Interviewer: The nanobody covers a mostly helical patch on a response regulator from Actinomycetota, shown here as what may be a single domain.

The target sequence is: MLPVPVKSVGALVVDDDPFTLGMLATALTTLGMHPVRSAASAAEAMWMASHEEPEVAVLDLDLGEGPTGIDLAHGLRRLHPSIGLVIISTYAEPRLMGLNLPALPEDSIYLVKRSVTDTEVLGRALQLAVDRPGAGTASALANREPLRDALSDLNIEIMRLIAAGHSNAEIARLRVMSVSGVEKAVNRIIRQLEIPGGKESSQRVLIAQAYFKLTGAVSARRG

The starting nanobody, numbered sequentially along its chain, is: QVQLVESGGGLVQAGGSLRLSCAASGFTSNTVEIGWYRQAPGKEREFVAAIFWESGNTYYADSVKGRFTISRDNAKNTVYLQMNSLKPEDTAVYYCAVTLFDWSEDLTLYKYWGQGTQVTVSS

In silico complex, binder last:
């Protein structure tokens, strides 16, 4: 047990990339959080949290080798049950990562990394994270938004074939599907990825980009 | 296996300076930080300063901020505490400590202590 009493602090930000860590710390300071603590690893974050009680933690999902941001979120919530948690990632949907990740802690906010440069979005995420932890187990259940549609294994495979440059007709042959079945699957993918309306060629580029982000973010997990 | 040996303690007059050294061995890749703690007679052990192993960031107790500086020499595997503007209330046994992290055991922190070195500040 550490001998130092826990002090209250505004925020703890955790990212193993020093540039991103500095940017996040500056954004939190601009939003009026004080003091802001920066940790380069899960280990540093846990050490800081054993000495201080952050009101909120902003955690990059990918912390390199070792525990993930989700692992850290659970550790922080065990240490400080009322801590607000914001998890940031390059992906809009964690299941697109193809990783067997643990569930997020209750009342955690998930935010895409590009959104943290928008101070209104980040500020709203911080407010939601702080206002919800432990305060409303019933309210948290009532306010949980179920995932409306999950990408199926079929939809992910169709995204791969689109990223490989195949037309809907070619996909239909490769998957032994009707062309109209492929078109319906593509429309489901567009809806689930929230791809804007527009030319089909532009939408297919965005589908391919989403697939490459999924495959590019898959990393070796060490137990 | 982790071994910590402190040195550099002694008697100094108020306003003076001392430099403590902590020679460390047996580290693993899971080292979080090496720090200094102190315990005055009849008081609980208290945090003084820490330096994080990966980032090199430093942290100080409010009571020593501006007067003490923690640093490390990776080539010698040694951590230093430069203590300036010493006051009688800095009189204590100073302990070097290392914190290790085992995330496979529920993100657990383990702390190992040196044997301590006496610092006495006379008025």
């Amino acid at each position: 047990m550490l001998p130092v009493p826990v002090k209250s602090v505004g925020a703890l930000v955790v990212d193993d990339d020093p540039f991103t860590l500095g940017m996040l710390a500056t954004a939190l300071t601009t939003l009026g959080m004080h003091p802001v603590r920066s940790a380069a690893s899960a280990a540093e974050a846990m050490w800081m949290a054993s000495h201080e009680e952050p009101e909120v933690a902003v955690l990059d999902l990918d912390l390199g080798e070792g525990p993930t941001g989700i692992d850290l979120a659970h550790g922080l919530r065990r240490l400080h049950p009322s801590i607000g948690l914001v998890i940031i990632s390059t992906y809009a949907e964690p299941r697109l990562m193809g990783l067997n990740l643990p569930a997020l802690p209750e009342d955690s906010i998930y935010l895409v990394k590009r959104s943290v440069t928008d101070t209104e979005v980040l500020g709203r995420a911080l407010q939601l994270a702080v206002d919800r932890p432990g305060a409303g187990t019933a309210s948290a259940l009532a306010n949980r938004e179920p995932l409306r549609d999950a990408l199926s294994d079929l939809n992910i495979e169709i995204m791969r074939l689109i990223a490989a440059g195949h037309s809907n007709a070619e996909i239909a042959r490769l998957r032994v599907m009707s062309v109209s079945g492929v078109e319906k699957a593509v429309n489901r993918i567009i809806r689930q990825l929230e791809i804007p309306g527009g030319k089909e060629s532009s939408q297919r580029v965005l589908i391919a980009q989403a697939y490459f982000k999924l495959t590019g973010a898959v990393s070796a997990r060490r137990g | 296996q982790v071994q910590l040996v402190e040195s550099g303690g002694g008697l100094v007059q108020a306003g003076g300076s001392l430099r403590l050294s902590c020679a460390a061995s047996g580290f693993t890749s899971n080292t979080v930080e090496i720090g200094w703690y102190r315990q005055a007679p009849g008081k609980e052990r208290e945090f003084v300063a820490a330096i994080f192993w990966e980032s090199g960031n430093t942290y100080y107790a409010d009571s020593v901020k501006g007067r003490f500086t923690i640093s490390r020499d990776n080539a010698k595997n040694t951590v230093y505490l430069q203590m300036n503007s010493l006051k009688p209330e800095d009189t204590a046994v100073y302990y070097c400590a290392v914190t290790l992290f085992d995330w496979s055991e529920d993100l657990t922190l383990y702390k190992y202590w040196g044997q301590g070195t006496q610092v006495t500040v006379s008025s």

What does that surface offer?

Designer: The target's Trp47 is surrounded by the binder's Val32, Glu33, Phe47, Ala50, Phe52 and Thr99. The binder's CDR3 loop reaches across the target's Met46, Pro67 and Leu72 to Arg78. The structures are models, and every effect on binding is computed from them, not measured.

Interviewer: The first step takes valine 32 to serine, in CDR1. What happens?

Designer: It is computed to be unfavorable, so valine stays. Valine rests against the target's Ala43 and Trp47, while the small, polar serine finds no lasting partner. The binder shifts, gaining hydrogen bonds from Asn57 and Tyr59 to the target's Glu44 but losing some packing by Phe52 and Phe101. Those nonpolar losses may outweigh the gains.

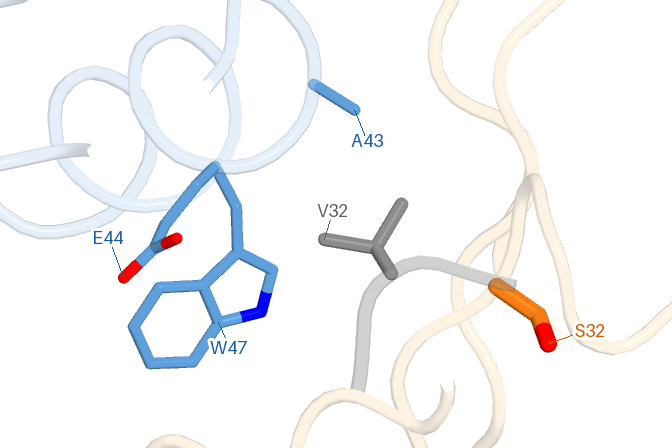
Valine 32 to serine near the target's Ala43, Glu44 and Trp47, with the old side chain gray, the new one orange and target residues blue. Throughout, dashed lines are the polar contacts of just the one model drawn; the text goes by what most predictions agree on, which may be fewer bonds.

Interviewer: And next door, threonine 31 to asparagine?

Designer: That comes out ahead in the prediction and becomes the current lead. Threonine has no stable contact, and asparagine only grazes the target's Ala43, so any benefit is probably indirect. The binder shifts, and its Asn57 and Tyr59 hydrogen-bond to the target's Glu44, while Val32 loses its packing. Similar changes accompany the previous step, so they cannot fully explain this result.

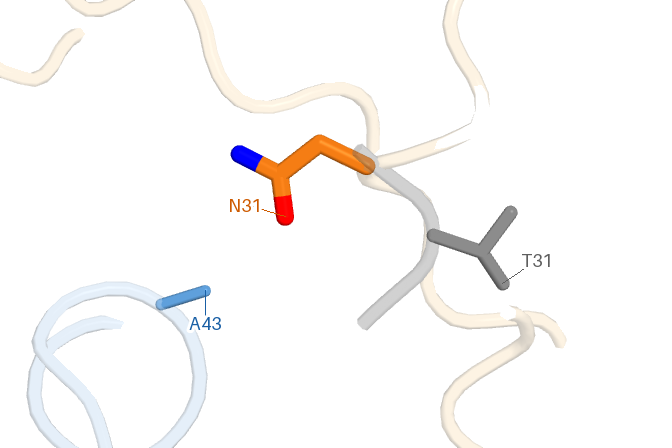
Threonine 31 to asparagine, with the target's Ala43.

Interviewer: What about threonine 108 to arginine, in CDR3?

Designer: The prediction is essentially unchanged, and the mutation is not kept. Threonine makes no steady contact, whereas arginine lies against the target's Arg78. Repulsion between the positive charges may cancel the added packing.

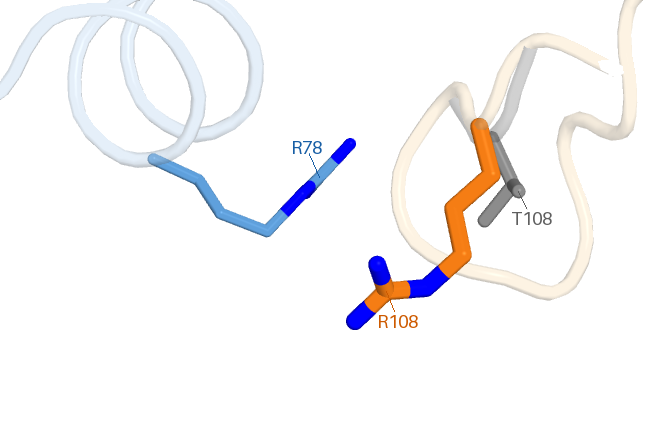
Threonine 108 to arginine, with the target's Arg78.

Interviewer: How does the binder fare with phenylalanine 52 to histidine in CDR2, plus tryptophan 103 to tyrosine and leucine 107 to phenylalanine in CDR3?

Designer: The combination is predicted to weaken binding greatly and is dropped. In the current lead, Phe52 covers the target's Ala43, Glu44 and Trp47; Trp103 meets Ala42, Ala43 and Pro67; and Leu107 lies against Met46, Pro67, Asp71 and Leu72. The variant has no reliable placement on the target. Reshaping so much packing may spoil the fit, but no single mutation can be blamed.

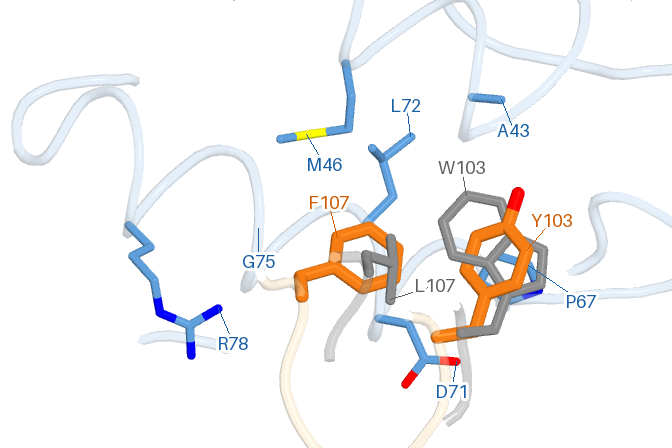
Leucine 107 to phenylalanine and tryptophan 103 to tyrosine, with target residues including Met46, Pro67 and Leu72.

Interviewer: What does tryptophan 103 to tyrosine do alone?

Designer: It comes out behind in the prediction, so tryptophan remains. Tyrosine keeps the target's Pro67 but loses Ala42 and Ala43. Its smaller ring seems unable to span the same nonpolar surface.

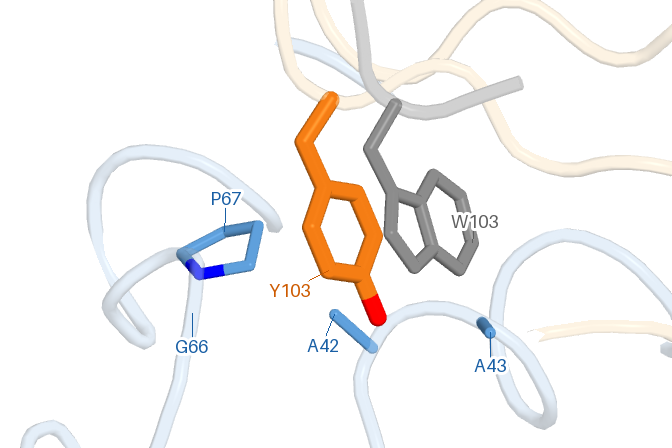
Tryptophan 103 to tyrosine, with the target's Ala42, Ala43, Gly66 and Pro67.

Interviewer: The next step combines aspartate 106 to glycine, leucine 107 to glycine and threonine 108 to arginine. What is the result?

Designer: This set is computed to be favorable, and all three mutations enter the current lead. Asp106 had packed against the target's Arg78 and formed a backbone hydrogen bond with it. Now Gly107 makes such a bond, Gly106 only brushes Asp71, His74 and Arg78, and Arg108 lies against Arg78 despite their like charges.

With the leucine side chain gone, the binder's Trp103 leaves the target's Ala43 and takes over contacts with Met46, Asp71 and Leu72. The binder's Phe101 also reaches Met46. Glycine's small size and flexibility may let the loop settle its aromatic rings better. Arginine alone made little difference, but the contributions within this set cannot be separated.

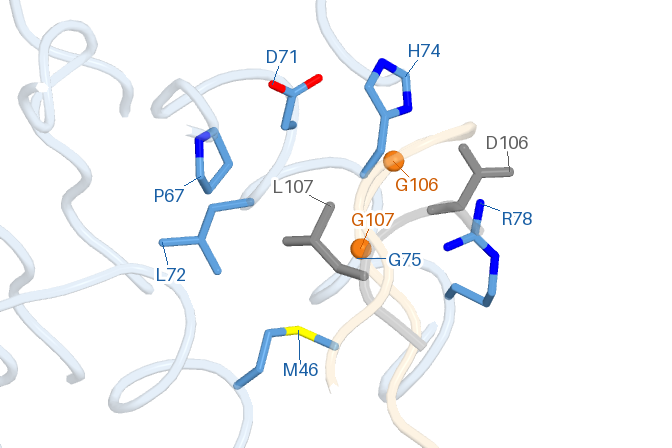
Leucine 107 to glycine and aspartate 106 to glycine, with target residues including Met46, Asp71, Leu72 and Arg78.

Interviewer: How does tryptophan 103 to tyrosine fare in this altered loop?

Designer: It comes out far behind in the prediction and is discarded. Tyrosine retains the target's Ala42, Pro67 and Asp71 and hydrogen-bonds to the backbone of Ala43, but loses Met46 and Leu72. New hydrogen bonds from the binder's Ser55 and Gly106 do not rescue it. With Leu107 gone, the loop probably depends more on tryptophan to cover this hydrophobic patch.

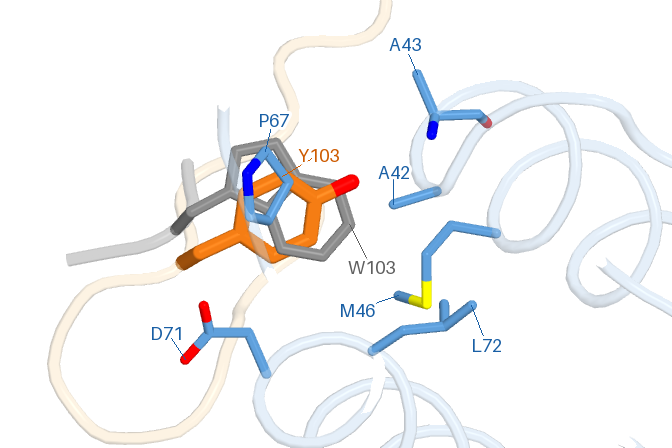
Tryptophan 103 to tyrosine, with target residues including Ala43, Met46, Pro67 and Leu72.

Interviewer: And tyrosine 59 to tryptophan, in CDR2?

Designer: That is computed to be about neutral, so tyrosine stays. Both rings pack against the target's Trp47 and Met48, but tryptophan gives up the hydrogen bond to its Glu44. New contacts from the binder's framework to the target's Val4 and Pro5 may compensate, or that bond may matter little.

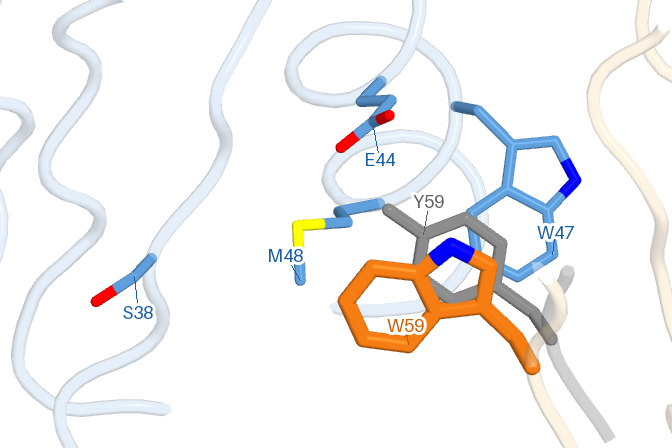
Tyrosine 59 to tryptophan, with the target's Ser38, Glu44, Trp47 and Met48.

Interviewer: What follows from glutamate 33 to threonine, asparagine 57 to glutamate and leucine 109 to asparagine, one in each CDR?

Designer: Together they are computed to be strongly unfavorable, and none is kept. In the current lead, Glu33 hydrogen-bonds to the target's Trp47, Asn57 does so to Glu44, and Leu109 packs against Met46 and Ser50. The variant cannot be positioned with confidence. Threonine may be too short, glutamate could repel the target's Glu44, and asparagine is a polar replacement for a hydrophobic contact. Any of these could contribute.

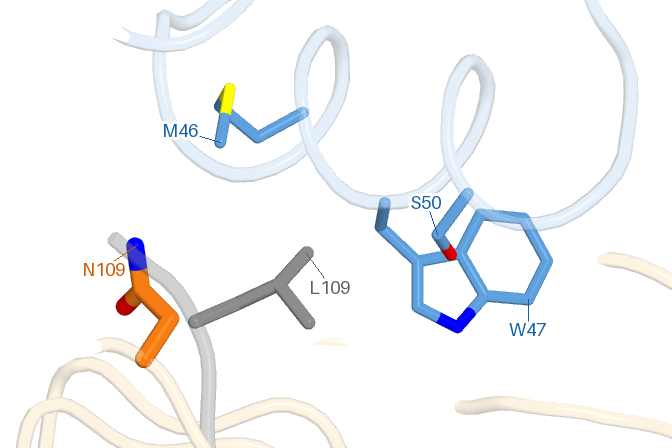
Leucine 109 to asparagine, with the variant laid onto the earlier design's pose beside the target's Met46, Trp47 and Ser50.

Interviewer: What about threonine 99 to isoleucine, in CDR3?

Designer: It is predicted to weaken binding, so threonine is retained. Either side chain only skims the target's Trp47, and the contacts do not explain the difference.

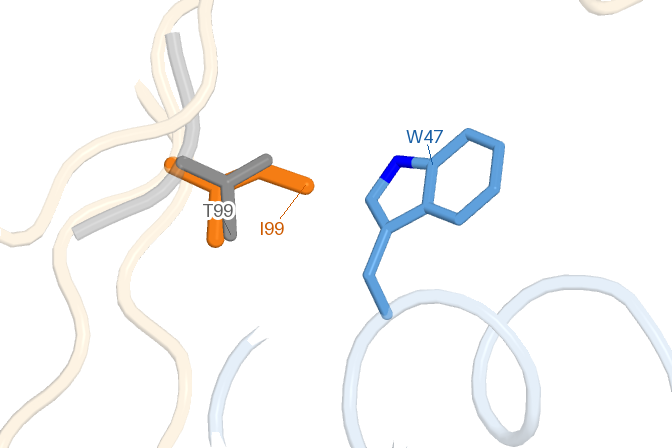
Threonine 99 to isoleucine, with the target's Trp47.

Interviewer: And asparagine 30 to serine, in CDR1?

Designer: It comes out level in the prediction and is not adopted. Neither residue touches the target consistently, which fits the lack of effect.

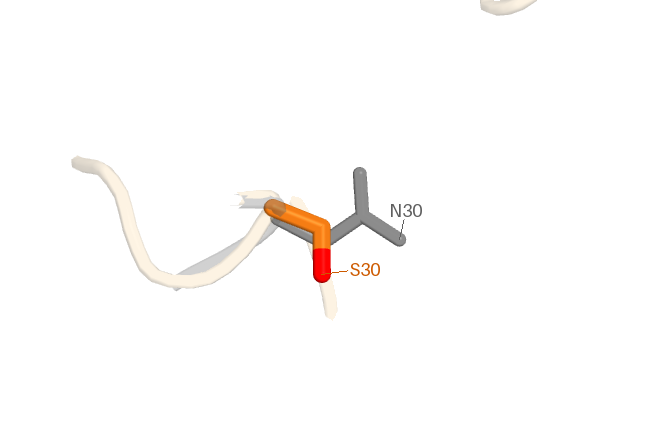
Asparagine 30 to serine, with no target residue close enough to draw.

Interviewer: What happens with phenylalanine 52 to serine?

Designer: Binding is predicted to weaken sharply, so phenylalanine stays. Its ring lies across the target's Ala43, Glu44 and Trp47, and with serine the model finds no dependable pose. Since this mutation comes alone, it suggests that the ring is a major support of the interface.

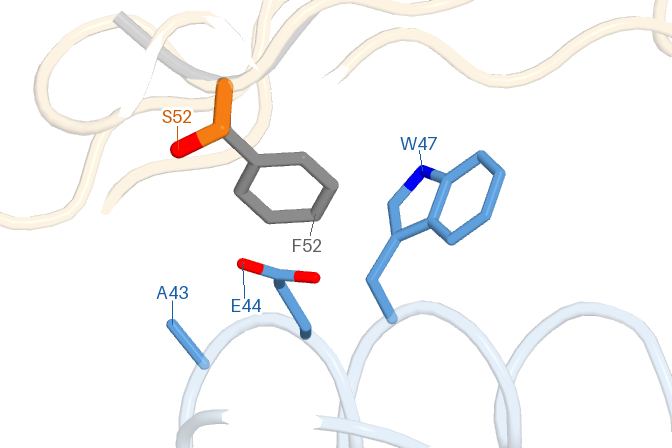
Phenylalanine 52 to serine, with the variant laid onto the earlier design's pose beside the target's Ala43, Glu44 and Trp47.

Interviewer: And serine 29 to phenylalanine, in CDR1?

Designer: The computed effect is negligible, and the current lead stands. Like serine, the ring makes no lasting contact with the target, so its hydrophobic surface apparently goes unused.

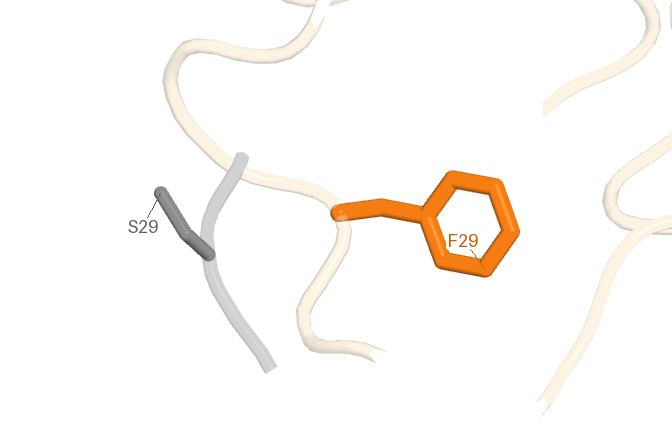
Serine 29 to phenylalanine, with the old binder laid onto the new pose and no target residue close enough to draw.

Interviewer: How does leucine 109 to glutamine turn out?

Designer: It is computed to be unfavorable and is set aside. Leucine packs against the target's Met46 and Ser50, which the polar glutamine hardly reaches. The binder's Tyr37 also loses its hydrogen bond to the target's His51, and Arg108 its packing against Arg78, although Asn31 gains a hydrogen bond to the backbone of Ala43. Leucine may help seat this whole side of the binder.

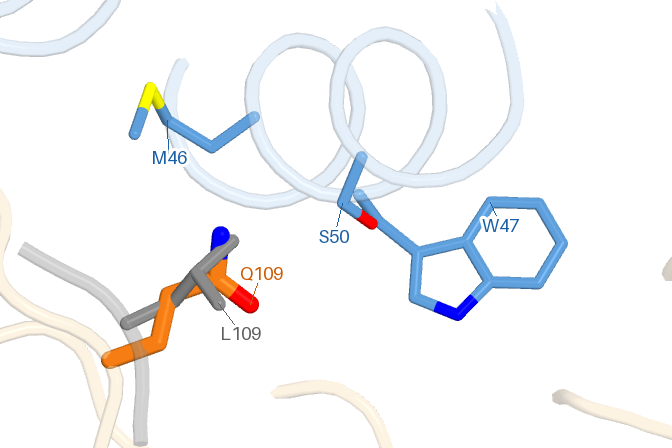
Leucine 109 to glutamine, with the target's Met46, Trp47 and Ser50.

Interviewer: Which design is best overall?

Designer: The one carrying Asn31, Gly106, Gly107 and Arg108. It comes out far ahead of the start in the prediction, with moderate confidence in its modelled interface.

Its sequence is: QVQLVESGGGLVQAGGSLRLSCAASGFTSNNVEIGWYRQAPGKEREFVAAIFWESGNTYYADSVKGRFTISRDNAKNTVYLQMNSLKPEDTAVYYCAVTLFDWSEGGRLYKYWGQGTQVTVSS

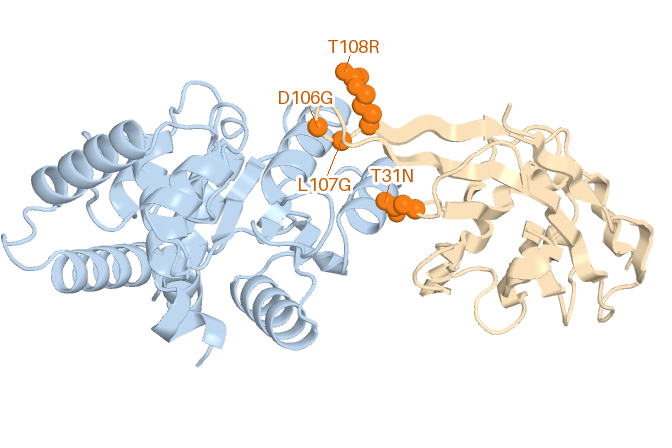
The final complex, with the target pale blue, the binder pale orange and side chains that differ from the start as orange spheres.

Interviewer: So what does this target want from a binder?

Designer: The predictions favor broad aromatic and hydrophobic coverage. The target's Trp47 is enclosed by the binder's Glu33, Phe47, Ala50, Phe52, Tyr59 and Phe101. Position 52 does best with its phenylalanine ring, while 59 accepts tyrosine or tryptophan. The target's Met46, Pro67 and Leu72 suit tryptophan at binder position 103, with leucine at 109 covering Met46 and Ser50. Glycines at 106 and 107 are favored in combination with Arg108, in a loop whose backbone hydrogen-bonds to the target's Arg78. Around this core, the binder's Asn57 and Tyr59 hydrogen-bond to the target's Glu44, and its Tyr37 to His51.

The predictions argue against shrinking the binder's rings at 52 or 103, making 109 polar, or placing serine at 32 or isoleucine at 99. They prefer asparagine to threonine at 31 and are indifferent to the changes tried at 29 and 30. Here, new hydrogen bonds repeatedly fail to make up for lost nonpolar packing.